# Nanobody substitutions against a LEUNIG-like corepressor

The target is transcriptional corepressor LEUNIG-like isoform X1 from Camellia sinensis, possibly a single domain of it.

Target sequence: MNYFRCFLVTFSMFNCFYFKQSNGHTKPIHAVCWDPSGEYLASVSEDSVRVWTLGTGSEGDCVHELSCNGHKFHSCVFHPTYSSLLVIGCYQSLELWNMSENKTMTLQAHDGLIASLAVSTVTGLVASASHDKIVKLWK

Starting nanobody, numbered sequentially along the chain: QVQLQESGGGLVQPGGSLRLSCAASGSPVSDLIVGWYRQPPGKQREWVATITRSGRTHYADSVKGRFAISRDNAKNTVYLQMNDLKPEDTAVYYCNANRGSDNSWGQGTQVTVSS

Predicted complex (target, then binder):
């Protein structure tokens, strides 16, 4: 039994797993990111950011939610050293969401949409890339 | 608009128990992600426990095994049962609820654990 299943998994390099999100996003999802532990997944639409646990495999449980306050959301990463801090890319601004306090701070960062974010766990840096043609580094 | 009112705070001895209530109006509590947060004296507010729309419960490590969050849909109320209370549990406790674009906080209730 396991011998046959192992062969099929090895032969198939990339598989789809369905994630049911009842009462989830109602607008297009622009980005997803994992926390460093891999236990939480964040998903981003222009009107909300939602954070899910994956304990049941086929159905996520939404444990945190941030609604838009006029800054349309586009991209996200978890901060590399502060595990409860989500960095959210918007038009021109970064929203820093401290989920342990449920508190946000807005940082004016770019002159255009912050289309992509990346992290370096080695250096503790966050990189932001914008339609303004600039990459910025944050610590 | 969701409105929240906390109650049940007070003075209790170490090792004692207390139950906080968060009465919600303006939305069924089952449509909300309800969290308890606390602010110890001179410290930043910190997350304590959450009950999700599905009814699953999540806890901060500092309170696991001692605190239990629950929901009564008929009374539209979320509870935080706090057992084996310690002096470090002294704080103002707030409930928080989200529903779509709404993010509501209660006024807070003081819990003091002292002999």
């Amino acid at each position: 039994m396991n011998y046959f299943r192992c062969f099929l998994v090895t032969f198939s390099m990339f598989n789809c797993f369905y994630f049911k999100q009842s009462n989830g996003h109602t607008k297009p999802i622009h980005a997803v990111c994992w926390d460093p532990s891999g236990e939480y997944l964040a998903s981003v639409s222009e009107d909300s950011v939602r954070v899910w646990t994956l304990g049941t495999g086929s159905e996520g449980d939404c444990v945190h939610e941030l609604s838009c306050n006029g800054h349309k959301f586009h991209s996200c990463v978890f901060h590399p050293t502060y595990s409860s801090l989500l960095v959210i890319g918007c038009y021109q601004s970064l929203e820093l969401w401290n989920m342990s306090e449920n508190k946000t701070m807005t940082l004016q960062a770019h002159d255009g949409l912050i289309a992509s974010l990346a992290v370096s766990t080695v250096t503790g840096l966050v990189a932001s890339a914008s339609h303004d043609k600039i990459v910025k580094l944050w610590k | 608009q969701v409105q929240l009112q906390e109650s049940g705070g007070g003075l209790v001895q170490p090792g004692g128990s207390l139950r906080l209530s968060c009465a919600a109006s303006g939305s069924p509590v089952s449509d909300l992600i309800v969290g308890w947060y606390r602010q110890p004296p001179g410290k930043q507010r910190e997350w304590v426990a959450t009950i999700t729309r599905s009814g699953r419960t999540h806890y901060a490590d500092s309170v696991k095994g001692r605190f239990a969050i629950s929901r009564d849909n008929a009374k539209n109320t979320v509870y935080l049962q706090m057992n084996d209370l310690k002096p470090e549990d002294t704080a103002v406790y707030y409930c928080n609820a989200n529903r779509g674009s709404d993010n509501s906080w209660g006024q807070g209730t003081q819990v003091t654990v002292s002999s």

All structures and outcomes here are computed predictions, and none has been tested experimentally.

## CDR1 and its partner loops

Round 1 makes L32Y in CDR1, and the modelled interaction gets much weaker. Binder L32 has no stable target contact, and the variant cannot be placed reliably, so the contacts leave this loss unexplained.

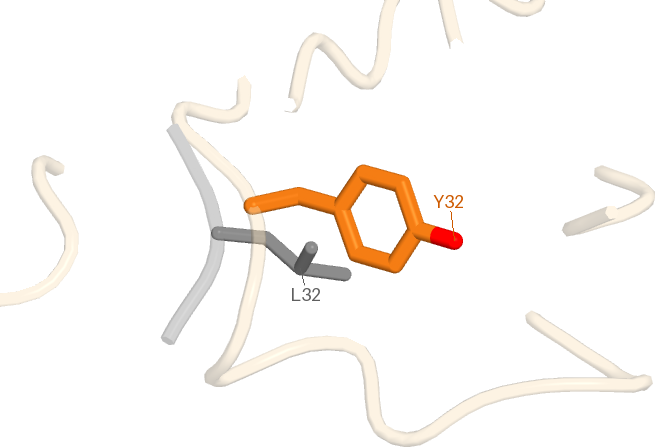
Close-up of L32Y, with the old side chain gray and the new one orange; target residues, blue in these views, are too distant to appear here. These views use one predicted model apiece and draw its polar contacts as dashes; some don't hold up in repeat predictions, and the text doesn't count them.

Round 2 pairs T52N with R53Y in CDR2 and scores far below the parent sequence. Binder T52 hydrogen-bonds to target D61 and rests against D61 and V63, while binder R53 forms a salt bridge with target E65 despite the nearby positive charge of target R50. The new pose is uncertain, but losing the threonine's fit or the arginine's charge could each be costly.

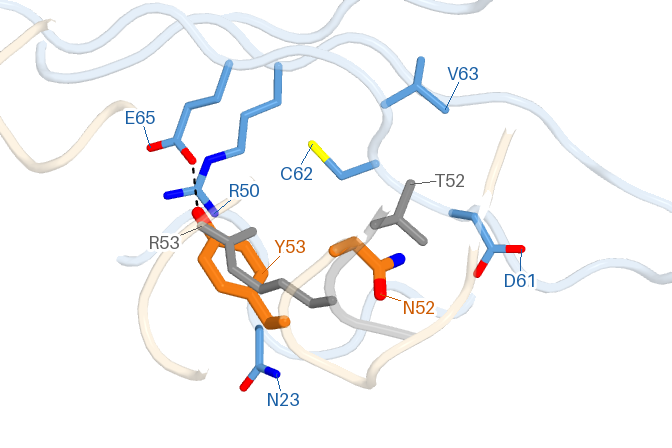
T52N and R53Y beside target R50, D61, V63 and E65.

In round 3, I33L with R56N gives a poorer predicted binder. In the parent, binder I33 lies against target C62 and binder R56 against target D61. Leucine moves the branch point and asparagine gives up length and charge; without a dependable pose, either remains suspect.

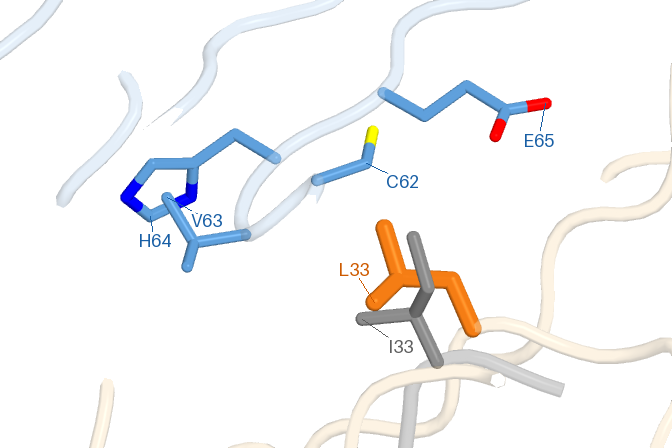
I33L near target C62, V63, H64 and E65.

Round 4 combines D31E and H58F, and the modelled interaction weakens sharply, leaving no trustworthy pose. Binder D31 has no lasting target contact, whereas binder H58 hydrogen-bonds to target D61 and covers V63. Phenylalanine keeps a ring but cannot make that bond, a plausible cost that is not separated from D31E.

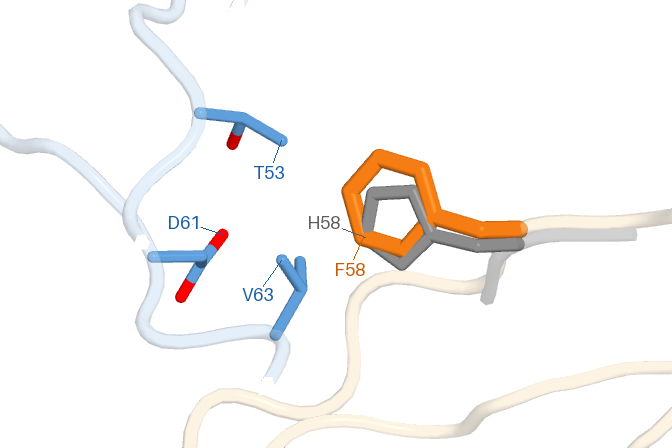
H58F with target T53, D61 and V63.

Round 5, I33R with G100A, scores far below the parent, with its placement unresolved. Arginine puts a long, charged chain where isoleucine meets target C62. Alanine may restrict binder G100 in CDR3, whose backbone hydrogen-bonds to target S67. Either could be responsible.

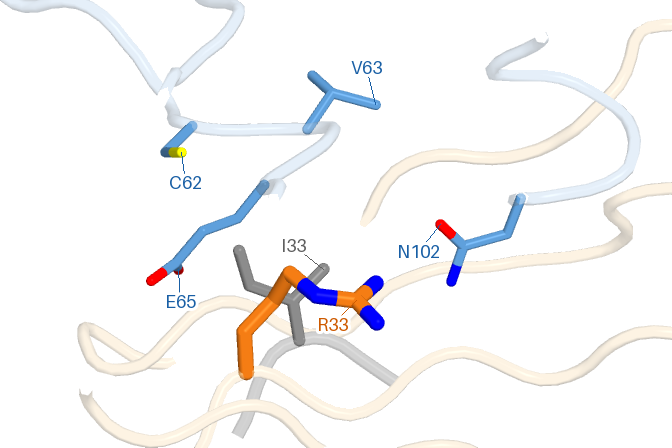
I33R among target C62, V63, E65 and N102.

## Around target D61

Round 6 tests T52M alone and yields a much poorer predicted binder, with no reliable pose. Methionine is longer than threonine and lacks a hydroxyl, which suggests that the site at target D61 and V63 needs a compact hydrogen-bond donor.

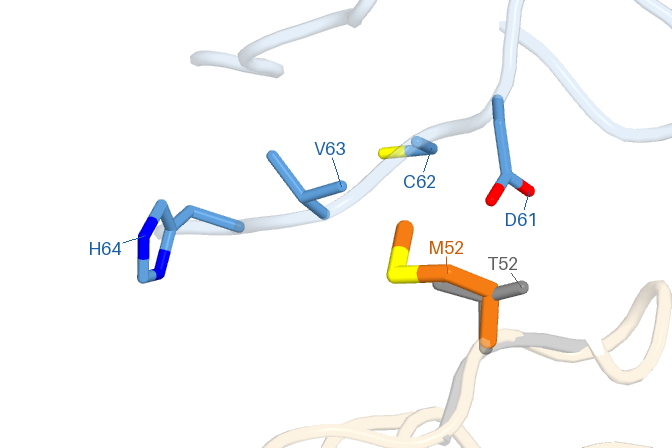
T52M overlaid on the parent's pose, beside target D61 through H64.

With S54A in round 7, the design scores about level with the parent, which is retained. The binder serine's hydrogen bond to target D61 gives way to a glancing contact. That bond appears dispensable, perhaps because binder T52 and H58 also bond to D61.

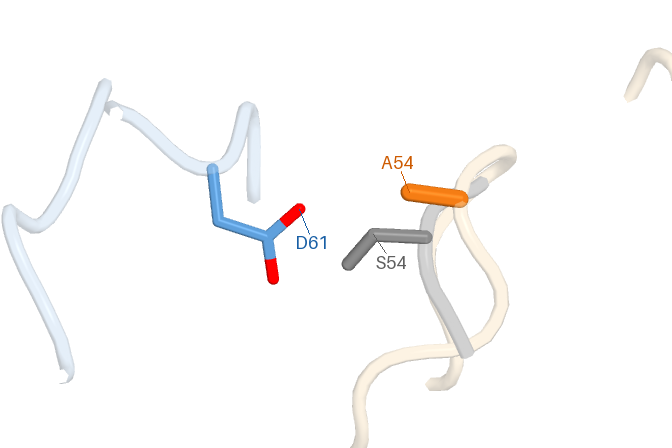
S54A next to target D61.

Round 8 brings S54G and G100K together, and the modelled interaction gets weaker, its geometry uncertain. Losing the serine's bond to target D61 was tolerated in round 7, so suspicion falls on lysine disturbing the CDR3 backbone at target S67. A glycine at binder position 54 could also loosen CDR2.

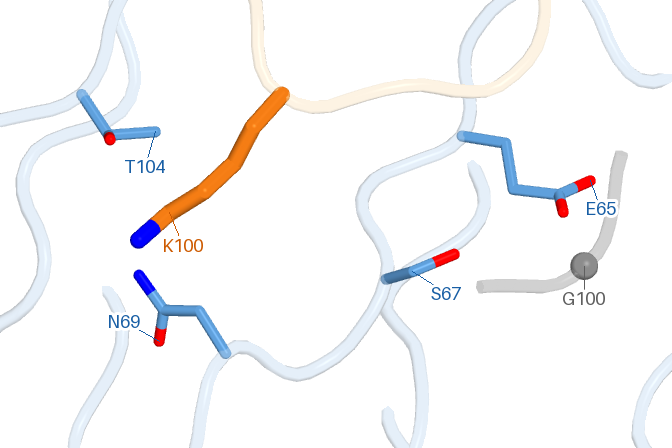
G100K superposed on the parent's pose, near target E65, S67, N69 and T104.

Round 9 joins T52N to N103S and scores far below the parent, again without a credible pose. Binder N103 in CDR3 only grazes target N102, so T52N is the likelier cause, though it is not isolated. Asparagine can donate hydrogen bonds, but may not reproduce threonine's fit against target D61 and V63.

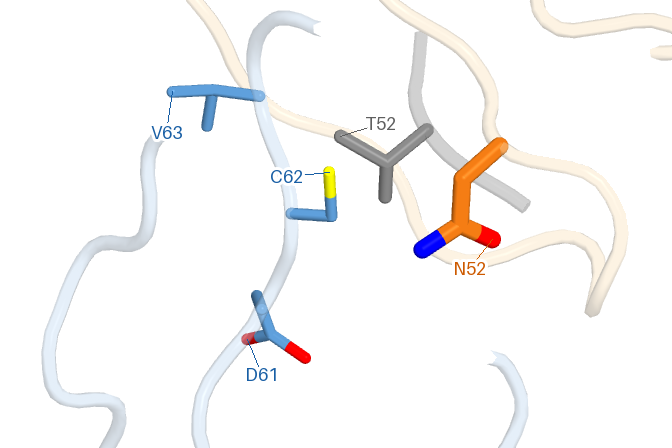
T52N facing target D61, C62 and V63.

## CDR3 and CDR2 along the target's D61–E65 strand

Round 10 introduces N98S and R99S in CDR3, giving a better predicted binder that becomes the parent sequence. Binder N98 bonded to the backbone of target E65; S98 both hydrogen-bonds to E65 and nestles against it. Binder S99 brushes E65, where arginine had no consistent contact, and binder I33 now reaches E65 too. Smaller side chains may let the loop settle closer, but the credit belongs to the pair.

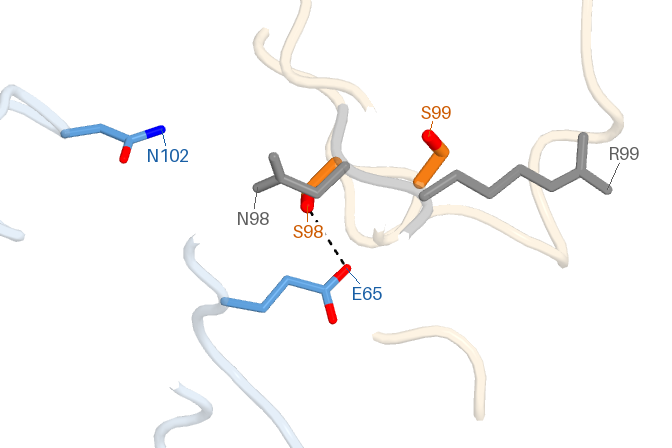
N98S and R99S with target E65 and N102.

Round 11 makes S54N, and the modelled interaction is essentially unchanged, so serine stays. The hydrogen bond to target D61 is replaced by light contact with target E59, G60 and D61, further evidence that this position contributes little by itself.

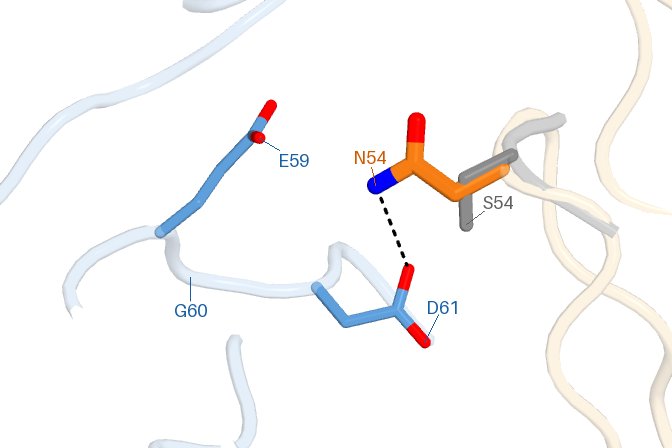
S54N alongside target E59, G60 and D61.

In round 12, I33V with S101T scores far below the parent, and no convincing pose emerges. Binder I33 now contacts target C62 and E65, and valine, one carbon smaller, may not span them. Binder S101 only skims target S67, although a branched threonine could alter CDR3's shape.

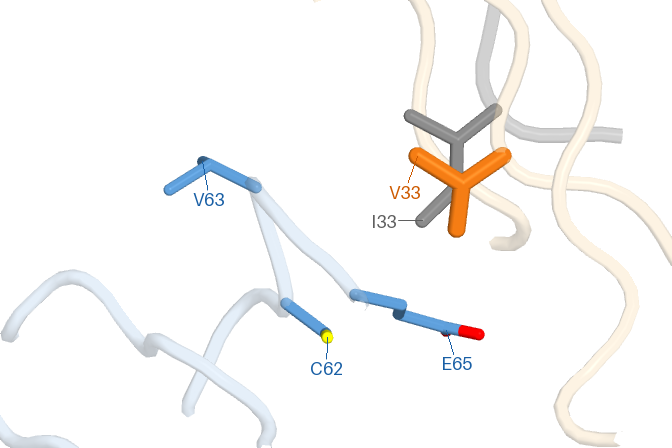
I33V near target C62, V63 and E65.

Round 13 couples T50I with S54N and produces a much poorer predicted binder of uncertain placement. S54N alone was neutral, which points to T50I or the combination. Binder T50 in CDR2 makes only marginal contact with target V63, so crowding by the larger isoleucine is just a guess.

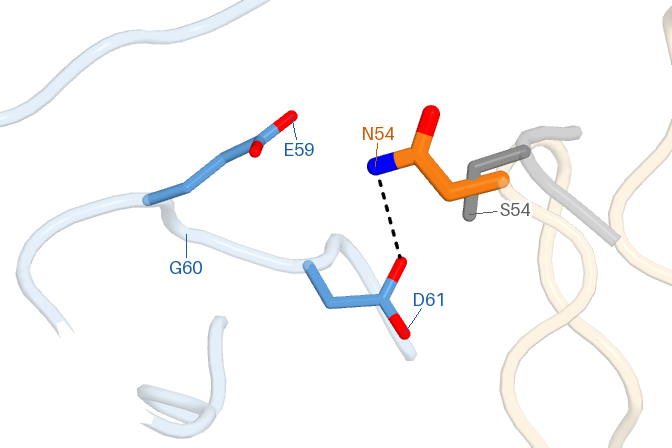
S54N with target E59, G60 and D61.

With N96L and S99L in round 14, the modelled interaction gets much weaker and the pose becomes unreliable. Leucine cannot keep binder N96's hydrogen bond to target N102, and a second leucine adds nonpolar bulk where binder S99 brushes the acidic target E65. Their effects cannot be separated.

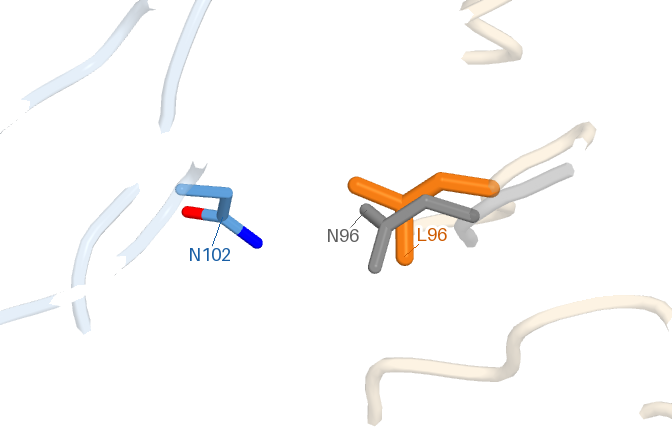
N96L beside target N102.

Round 15 combines S54N with H58Y and scores above the parent, so both are carried forward. Binder Y58 keeps histidine's hydrogen bond to target D61 and its contact with V63, and adds packing against target T53 and D61. Binder N54 also bonds to D61, as serine did. Since S54N alone changed little, tyrosine probably drives the gain, offering a broad ring plus the polar group that phenylalanine lacked.

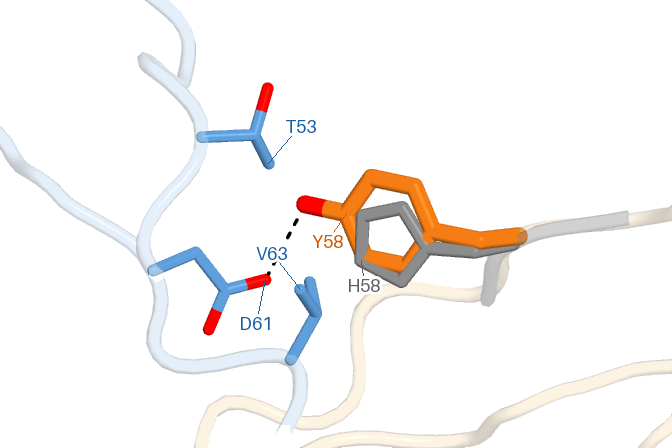
H58Y against target T53, D61 and V63.

## Around target H64, E65 and S67

Round 16, G100V with S101M, gives a poorer predicted binder. Binder V100 retains glycine's backbone bonds to target E65 and S67, and binder M101, like serine, hardly reaches S67. Binder S99 gains a backbone bond to S67, but binder S98 loses both its bond and its packing with E65. The bulkier pair seems to shift the loop at S98's expense.

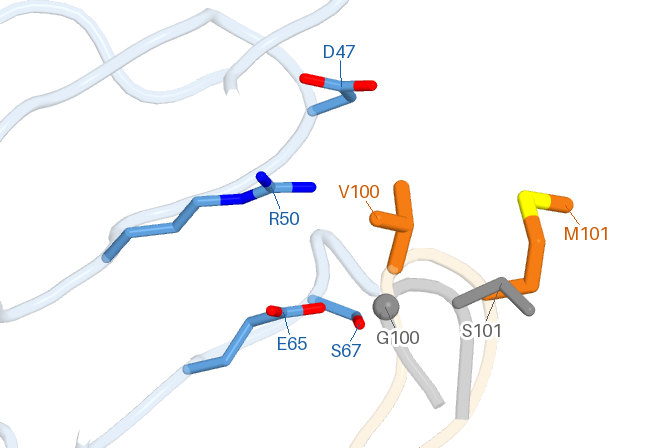
G100V and S101M near target D47, R50, E65 and S67.

In round 17, N96W makes the modelled interaction stronger and joins the parent sequence. The binder asparagine's hydrogen bond to target N102 is exchanged for tryptophan packing against target H64 and N102. A broad aromatic face apparently more than repays the bond, so losing that bond need not be what hurt in round 14.

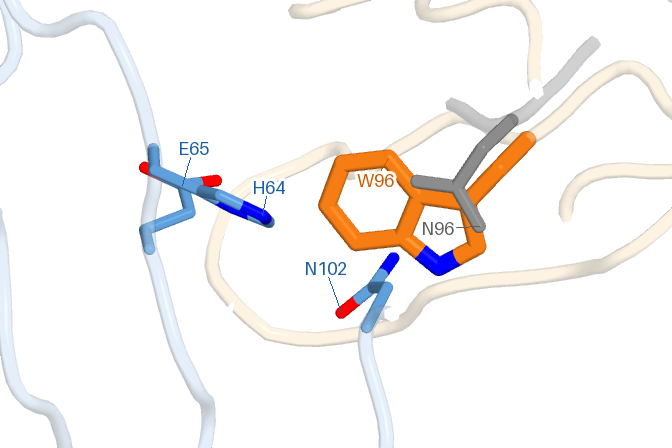
N96W with target H64, E65 and N102.

Round 18 makes R53N, which scores far below the parent and is dropped. Asparagine holds no steady target contact: the salt bridge to target E65 disappears, and binder I33 loses contact with target H64. The bridge evidently outweighs any repulsion from target R50, consistent with the loss when R53Y accompanied T52N.

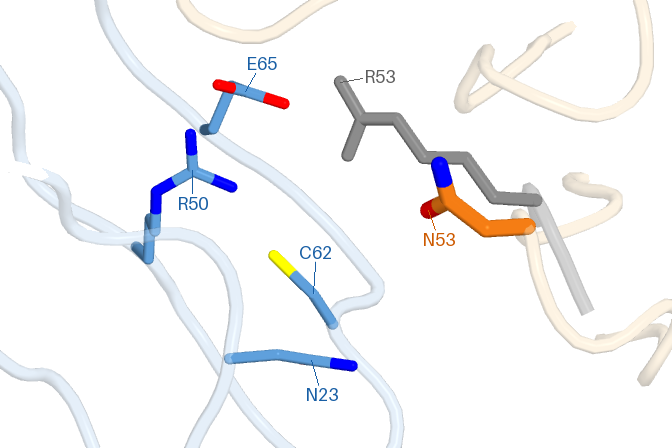
R53N near target N23, R50, C62 and E65.

## The resulting design and the target's preferences

The best design is that of round 17, carrying S54N, H58Y, N96W, N98S and R99S. It is a far better predicted binder than the start, and its interface is modelled with confidence.

Final sequence: QVQLQESGGGLVQPGGSLRLSCAASGSPVSDLIVGWYRQPPGKQREWVATITRNGRTYYADSVKGRFAISRDNAKNTVYLQMNDLKPEDTAVYYCWASSGSDNSWGQGTQVTVSS

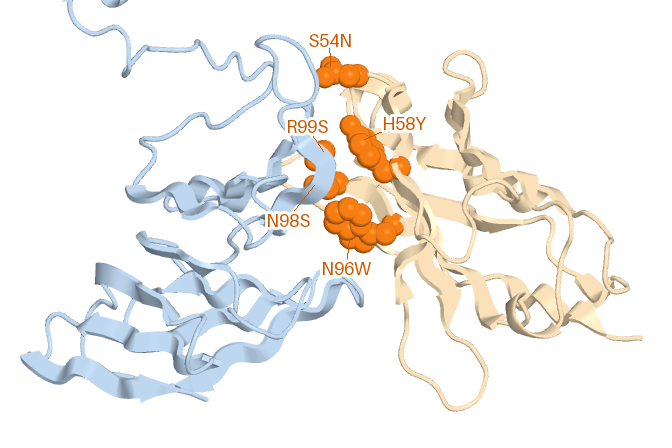
The whole final complex, with the target pale blue, the binder pale orange and side chains differing from the start as orange spheres.

The predictions favor a binder that covers the target strand from D61 to E65. At target D61 and V63, they favor a compact hydroxyl-bearing threonine at binder position 52 and a hydrogen-bonding aromatic, tyrosine, at 58. Binder position 54 tolerates serine, alanine or asparagine. Target E65 is best served by a long, positive arginine at binder 53 and by small CDR3 residues: serines at 98 and 99, and glycine at 100. Binder I33 lines target C62 through E65, and tryptophan at binder 96 spans target H64 and N102.

The binder's framework residues Y37, Q44, R45, W47 and W105 hold target S100 through N102, with Y37 also bonding to H64; none was varied, so their importance is untested.

The single substitutions to avoid are L32Y, T52M and R53N. Replacing binder I33 or G100, or introducing T50I or H58F, also looks unfavorable in the predictions, though that evidence comes only from paired substitutions.